The target, an archaeal NusA-like transcription termination signal-binding factor: MTKLNNEEIKLMMFLQDATKAAIRDVYDDGKTIAVVVAEGDVGKIIGPGGKIINNLKKKLKKDIIVIEWHEQLERFISNIFAPIKVNVIIEGETAKVISTPEERKYLIGRGGSKIKLAKILVERNFRKLEIRV

The starting design, a 90-residue minibinder: SEEEERIAKEFERLSREYIEVARRAGRPQNLRHLDRLKEFFEENADNLRIRRGAVRLLQQWLRNLERIERRRRRRRRGGGGRRRRRRRRR

Modelled complex:
Amino acid sequence: MTKLNNEEIKLMMFLQDATKAAIRDVYDDGKTIAVVVAEGDVGKIIGPGGKIINNLKKKLKKDIIVIEWHEQLERFISNIFAPIKVNVIIEGETAKVISTPEERKYLIGRGGSKIKLAKILVERNFRKLEIRV
Amino acid sequence: SEEEERIAKEFERLSREYIEVARRAGRPQNLRHLDRLKEFFEENADNLRIRRGAVRLLQQWLRNLERIERRRRRRRRGGGGRRRRRRRRR
Repeated sequence: MTKLNNEEIKLMMFLQDATKAAIRDVYDDGKTIAVVVAEGDVGKIIGPGGKIINNLKKKLKKDIIVIEWHEQLERFISNIFAPIKVNVIIEGETAKVISTPEERKYLIGRGGSKIKLAKILVERNFRKLEIRV
Repeated sequence: SEEEERIAKEFERLSREYIEVARRAGRPQNLRHLDRLKEFFEENADNLRIRRGAVRLLQQWLRNLERIERRRRRRRRGGGGRRRRRRRRR
């Protein structure tokens, strides 16, 4: 179980003050910040026409991915892959993400980056799982 | 200082309330983040601006958790048919 470090807490405070969204978790891989927001708060960080999130990207000089929190693991994993709609089945220590062959490339990401991010966010907030697309 | 004491007392009060609401809402997993925020708060005893930020973060976490608790109470009450009687009356 990964504890929040000091820089993550400061980033959460900044994002919450800037957006008024309830920020549950953040993860910065060096290029992209993943922000987990409370259910219903995605619009607060995006803003009208994407204005808020675009300003945040400029200030932080990083890309930002917004993930909506959900208490059910399958739904949380599905939300990571939004806007692509996927079904998620948990079998033991594996999450199977069901999609079309065409969508699979986008779920995996360049160099497996999206899958890696998904595994990290799931481990930080639930438990360690393998994620198969 | 007096402001330092007020902020520390507020953080403690919010922390106790957060624990209580998390238990009522069936969300014990939320307590892990609280434990870390408490450590962060103590680590920053000399930085009042940071401590105020931590109080605001905890306040928002508490508001969100209270929303979750209210949804759970409505579901339990609504399942008993009380919601149907209210709608008919209106």

The site centered on a target helix bearing the nonpolar I9, M12 and M13, bordered by L4 and by charged residues including K3, D17, R24, E39 and E71. The binder covered it with helix 2, which supplied H33, R36 and F40, and helix 3, which supplied R56, L57, Q60 and W61. All structures and binding outcomes here were computed, and none was measured. Each mutant was built from, and compared with, the best design so far, called the baseline.

## Mutant 1: positions 29, 54 and 56

Q29->Y and A54->G replaced residues that grazed target R24 and M13, respectively, while R56->Q removed a salt bridge to target D17. Computed binding fell sharply. No reliable binding mode emerged, and the loss could not be assigned to any one mutation.

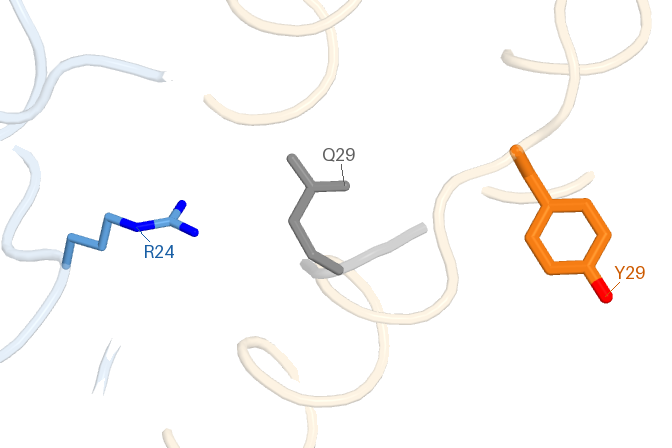
Q29->Y overlaid on the baseline pose near target R24, with the old side chain gray, the new one orange and target residues blue. Throughout, dashed lines are the polar contacts of just the one model drawn; the text counts only contacts that most of the models share.

## Mutant 2: position 33

H33->F changed a helix 2 histidine that lay against target L4 and hydrogen-bonded to the backbone of target R24. The mutant scored below the baseline. The phenyl ring rested on target R24 instead, and its inability to form the hydrogen bond may have been costly in these surroundings.

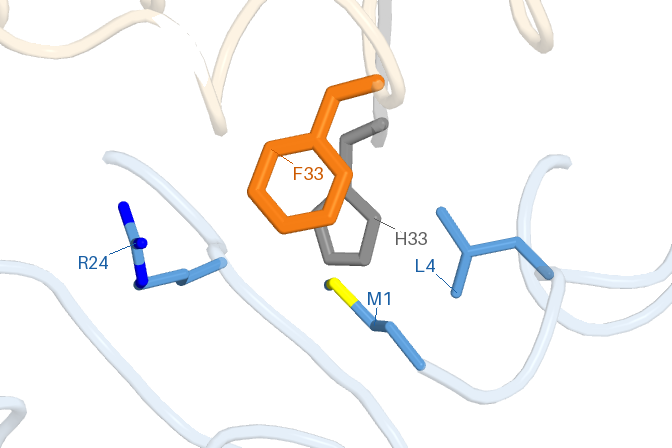
H33->F with target M1, L4 and R24.

## Mutant 3: positions 37, 57 and 64

L57->H altered a leucine nestled against target M12, M13 and Q16. It came with L37->R, near target I9, and N64->D, near target A22 and A38. The set was predicted to destabilize the complex greatly, and the binder could not be placed with confidence. Adding polar groups beside a hydrophobic patch was a plausible cause.

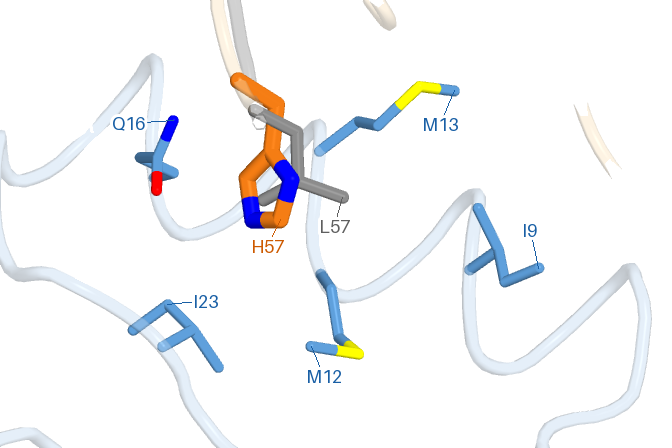
L57->H overlaid on the baseline pose, with target I9, M12, M13, Q16 and I23.

## Mutant 4: positions 27, 56 and 57

R27->Q, in a loop, and R56->L removed the salt-bridge partners of target E71 and D17, while L57->T shortened the side chain covering target M12 and M13. A much weaker binder was expected. Binder Q27 and L56 made no lasting contacts, and T57 only brushed target M13 and Q16, suggesting losses in both charge pairing and packing.

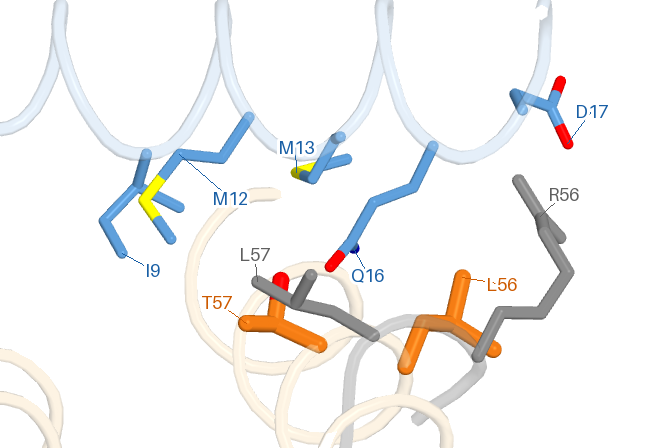
L57->T and R56->L with target I9, M12, M13, Q16 and D17.

## Mutant 5: positions 27, 36 and 57

R36->N replaced an arginine that contacted target L4, N6 and I9. R27->K changed the partner of target E71, and L57->A trimmed the leucine on the target methionines. Computed binding went down. The binder adopted a different pose, with A57 against target N6 and I9, N36 skimming target M13, and K27 disengaged. The smaller side chains probably could not hold the original arrangement.

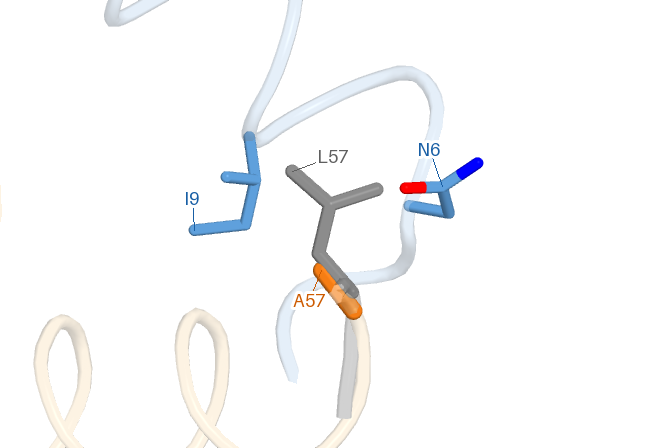
L57->A with target N6 and I9, the baseline binder superimposed on the new pose.

## Mutant 6: positions 36, 40 and 57

F40->L removed a ring that spanned target N6, I9, K10 and M13. R36->K and L57->R changed its flanking contacts, at target L4 and M12. This mutant scored far below the baseline and had no dependable pose. Burying a charge at position 57 may have contributed, although that mutation was not isolated.

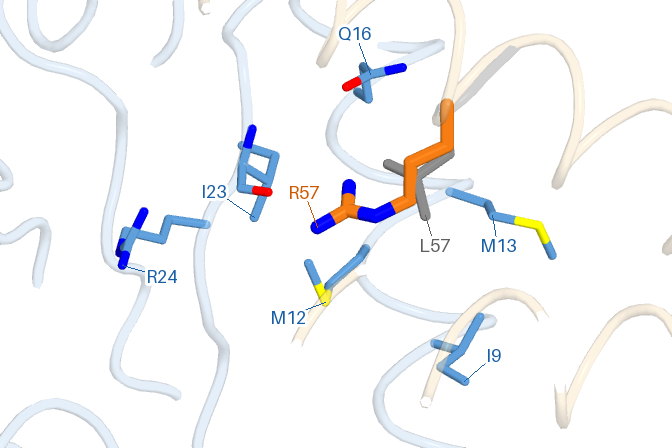
L57->R overlaid on the baseline pose, with target I9, M12, M13, Q16, I23 and R24.

## Mutant 7: position 67

R67->Y exchanged a helix 3 arginine that only just reached target D41. The mutation was predicted to destabilize the complex severely, leaving no well-defined pose. So slight an original contact did not explain so large an effect.

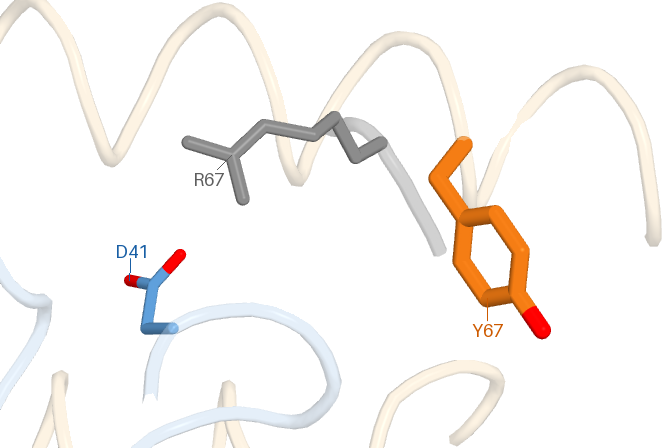
R67->Y overlaid on the baseline pose beside target D41.

## Mutant 8: positions 27, 29 and 71

R27->K and R71->I replaced binder arginines paired with target E71 and E39, and Q29->R changed a glutamine at the edge of target R24. Computed binding dropped steeply, and the binder's placement became uncertain. Lost attraction to the glutamates and repulsion from target R24 were both possible reasons.

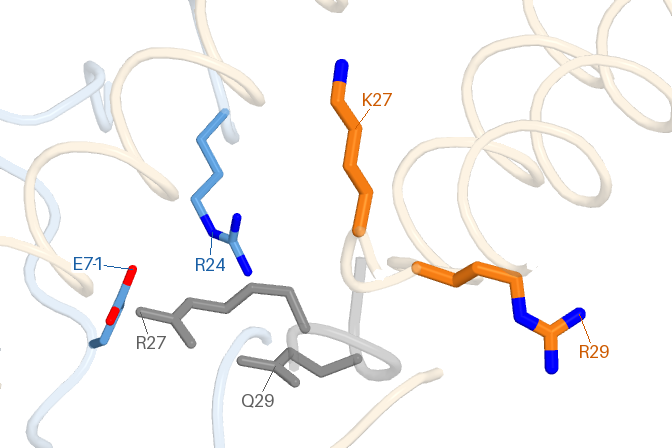
R27->K and Q29->R overlaid on the baseline pose, with target R24 and E71.

## Mutant 9: positions 17, 29 and 60

E17->R lay in helix 1, with no stable target contact, and Q29->D lay beside target R24. Q60->S shortened a residue that touched target Q16 and A22 and hydrogen-bonded to the backbone of target K20. The mutant scored above the baseline, and all three mutations were carried forward.

Binder D29 formed a salt bridge with target R24, S60 stayed against target Q16, and R17 remained unengaged. Elsewhere, binder N64 met target A22 and binder R72 paired with target E71. The new charge pairs probably helped, though no single mutation could be credited.

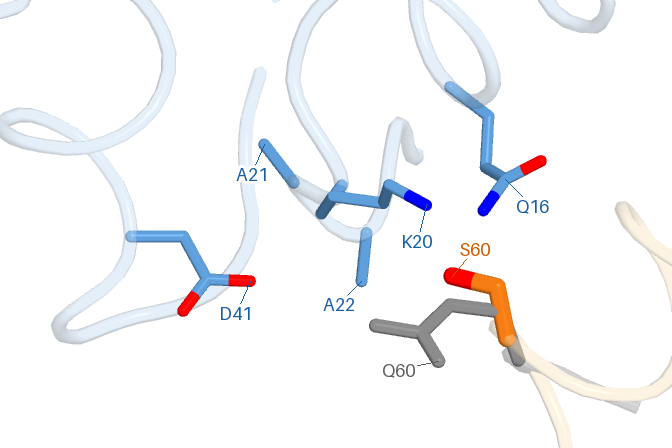
Q60->S with target Q16, K20, A21, A22 and D41.

## Mutant 10: positions 57, 71 and 72

L57->R replaced the leucine on target M12, M13 and Q16, while R71->F and R72->K changed the partners of target E39 and E71. The result was expected to be a far weaker binder. In an altered pose, R57 lay along target N6, I9 and K10, and both salt bridges were gone. The methionine patch apparently accommodated arginine poorly.

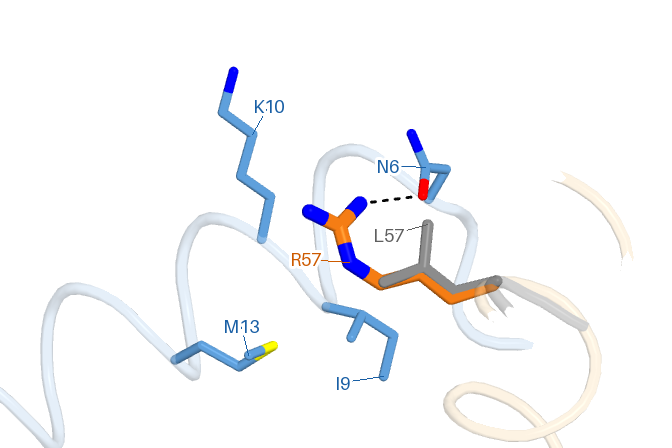
L57->R with target N6, I9, K10 and M13, the baseline binder superimposed on the new pose.

## Mutant 11: position 54

A54->M enlarged a helix 3 residue in glancing contact with target M13. Computed binding declined. The methionine did reach target M13, but binder F40 and L57 both lost their hold on that residue. It seemed to displace useful packing, which a new contact between binder L37 and target I9 did not repay.

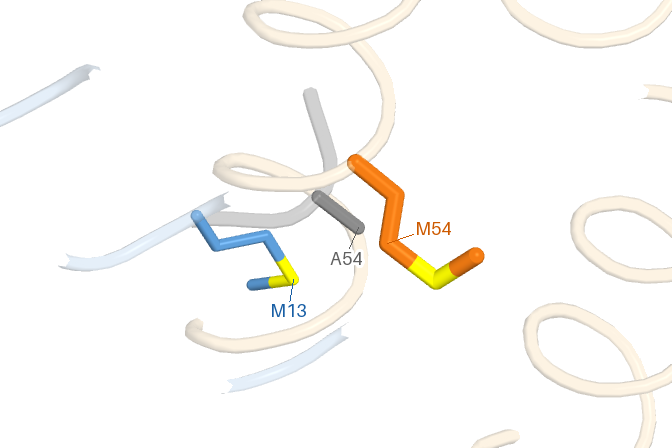
A54->M with target M13.

## Mutant 12: position 43

E43->D took one methylene from a helix 2 glutamate that hydrogen-bonded to target N6. The mutant scored below the baseline. Aspartate made no persistent contact, and since the charge was unchanged, its shorter reach was the likely reason.

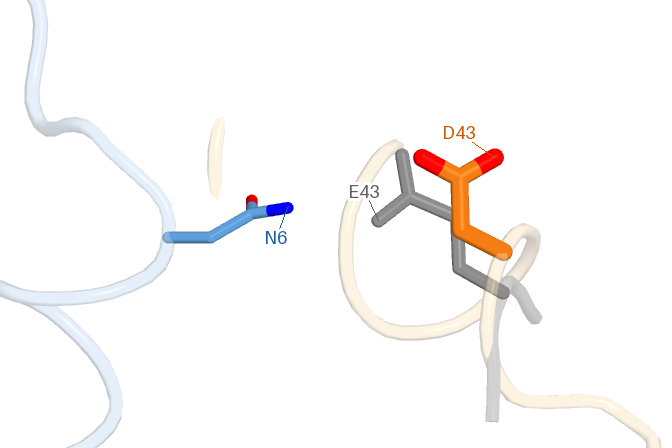
E43->D with target N6.

## Mutant 13: position 53

G53->F added a ring where a helix 3 glycine lightly touched target M13. This was predicted to destabilize the complex strongly. No trustworthy pose was found, perhaps because the gap between the helices had no room for a bulky side chain.

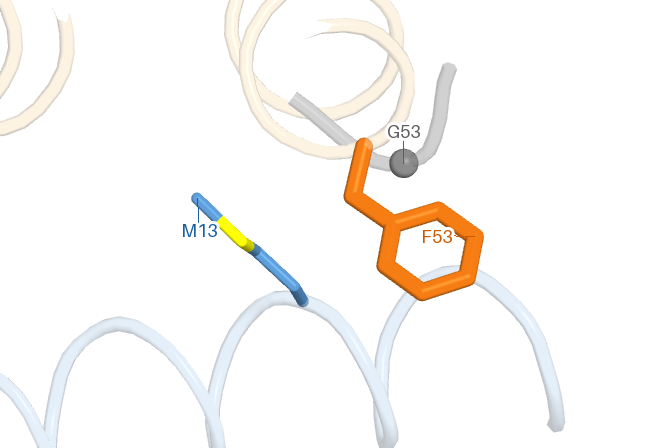
G53->F with target M13.

## Mutant 14: position 30

N30->D put a negative charge on a helix 2 residue that hydrogen-bonded to target R24. Computed binding went up, and the mutant became the baseline. The hydrogen bond became a salt bridge, and binder R32 gained a hydrogen bond to the backbone of target T2. Aspartate resembles asparagine in shape, so it probably added attraction with little rearrangement.

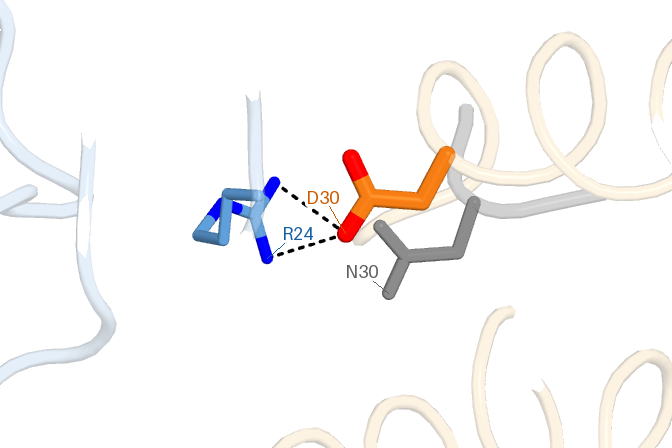
N30->D with target R24.

## Mutant 15: positions 29, 33 and 61

D29->A removed an aspartate that no longer held target R24, and H33->F replaced a histidine that now only rested on target L4. W61->N exchanged a tryptophan that lay against target L4 and M12 and hydrogen-bonded to the backbone of target I23. The combination was predicted to stabilize the complex and was kept as the baseline.

Binder N61 preserved the backbone hydrogen bond, while F33 covered target L4 and M12. Binder A29 settled against target N125 and F126, and R32 moved from the target's N terminus to the backbone of E123 and F126. H33->F alone had lowered computed binding in mutant 2. Here the histidine had no hydrogen bond to lose, and the smaller residue 61 may have made room for the ring.

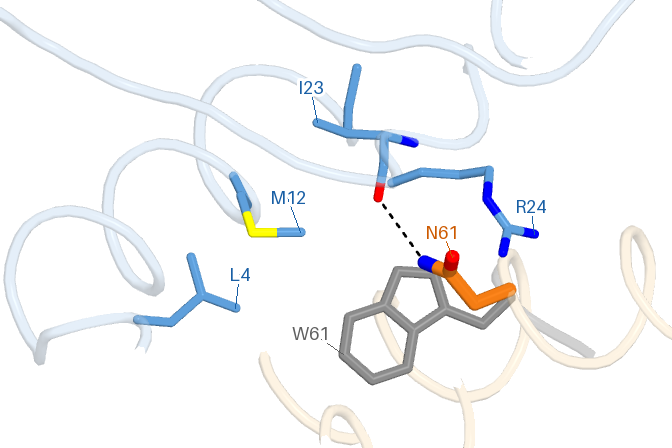
W61->N with target L4, M12, I23 and R24.

## Mutant 16: position 30

D30->N restored the amide in place of the aspartate paired with target R24. A weaker binder was expected. The salt bridge reverted to a hydrogen bond, and binder A29 and F33 lost contact with target F126 and M12, respectively. Together with mutant 14, this suggested that the charge itself mattered.

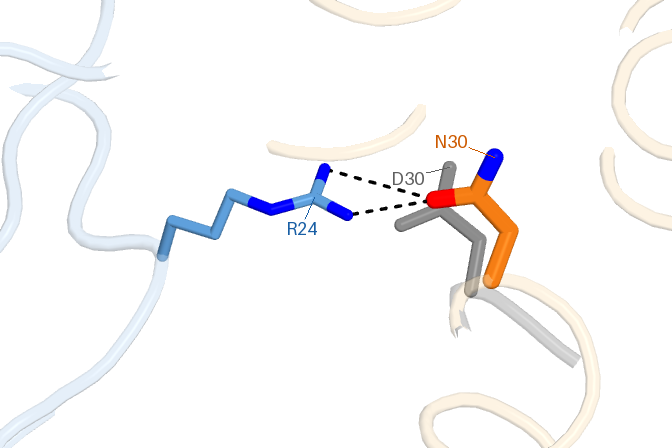
D30->N with target R24.

## Mutant 17: position 56

R56->K substituted another cation for the arginine paired with target D17. Computed binding was essentially unchanged, and the baseline kept R56. The salt bridge disappeared, but binder K56 made a backbone hydrogen bond with target Q16, to which binder S60 also hydrogen-bonded, possibly offsetting the loss.

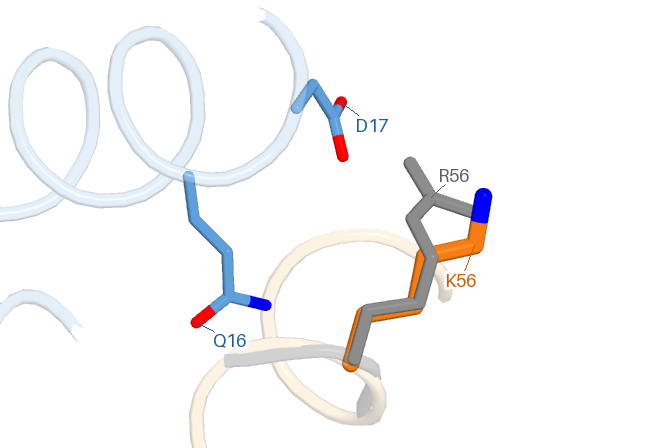
R56->K with target Q16 and D17.

## What the predictions favored

Mutant 15 was the best design and scored far above the start, with a confidently predicted interface. Its net mutations were E17->R, Q29->A, N30->D, H33->F, Q60->S and W61->N.

Its sequence: SEEEERIAKEFERLSRRYIEVARRAGRPADLRFLDRLKEFFEENADNLRIRRGAVRLLQSNLRNLERIERRRRRRRRGGGGRRRRRRRRR

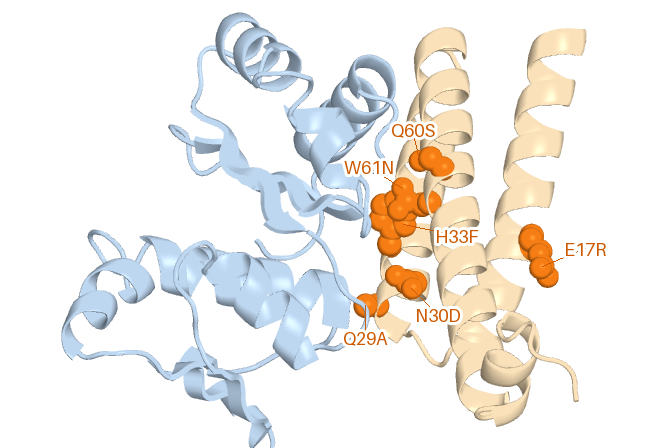
The final complex, with the target pale blue, the binder pale orange and side chains that differ from the start as orange spheres.

The predictions favored a hydrophobic center, with binder F33, F40 and L57 covering target L4, I9, M12 and M13. F33 was favored only in company with a small A29 and with N61, which hydrogen-bonded to the target backbone. Around this center, they favored an aspartate at binder position 30 facing target R24, long side chains at 36 and 43 reaching target N6, and helix 3 arginines at 67, 71 and 75 facing target E39 and E71. Position 56 accepted either arginine or lysine.

The predictions argued against bulk at binder positions 53 and 54, a shorter acid at 43, and tyrosine at 67. Every mutant that replaced L57 also scored lower, though always with other mutations present, so keeping that leucine was the cautious choice.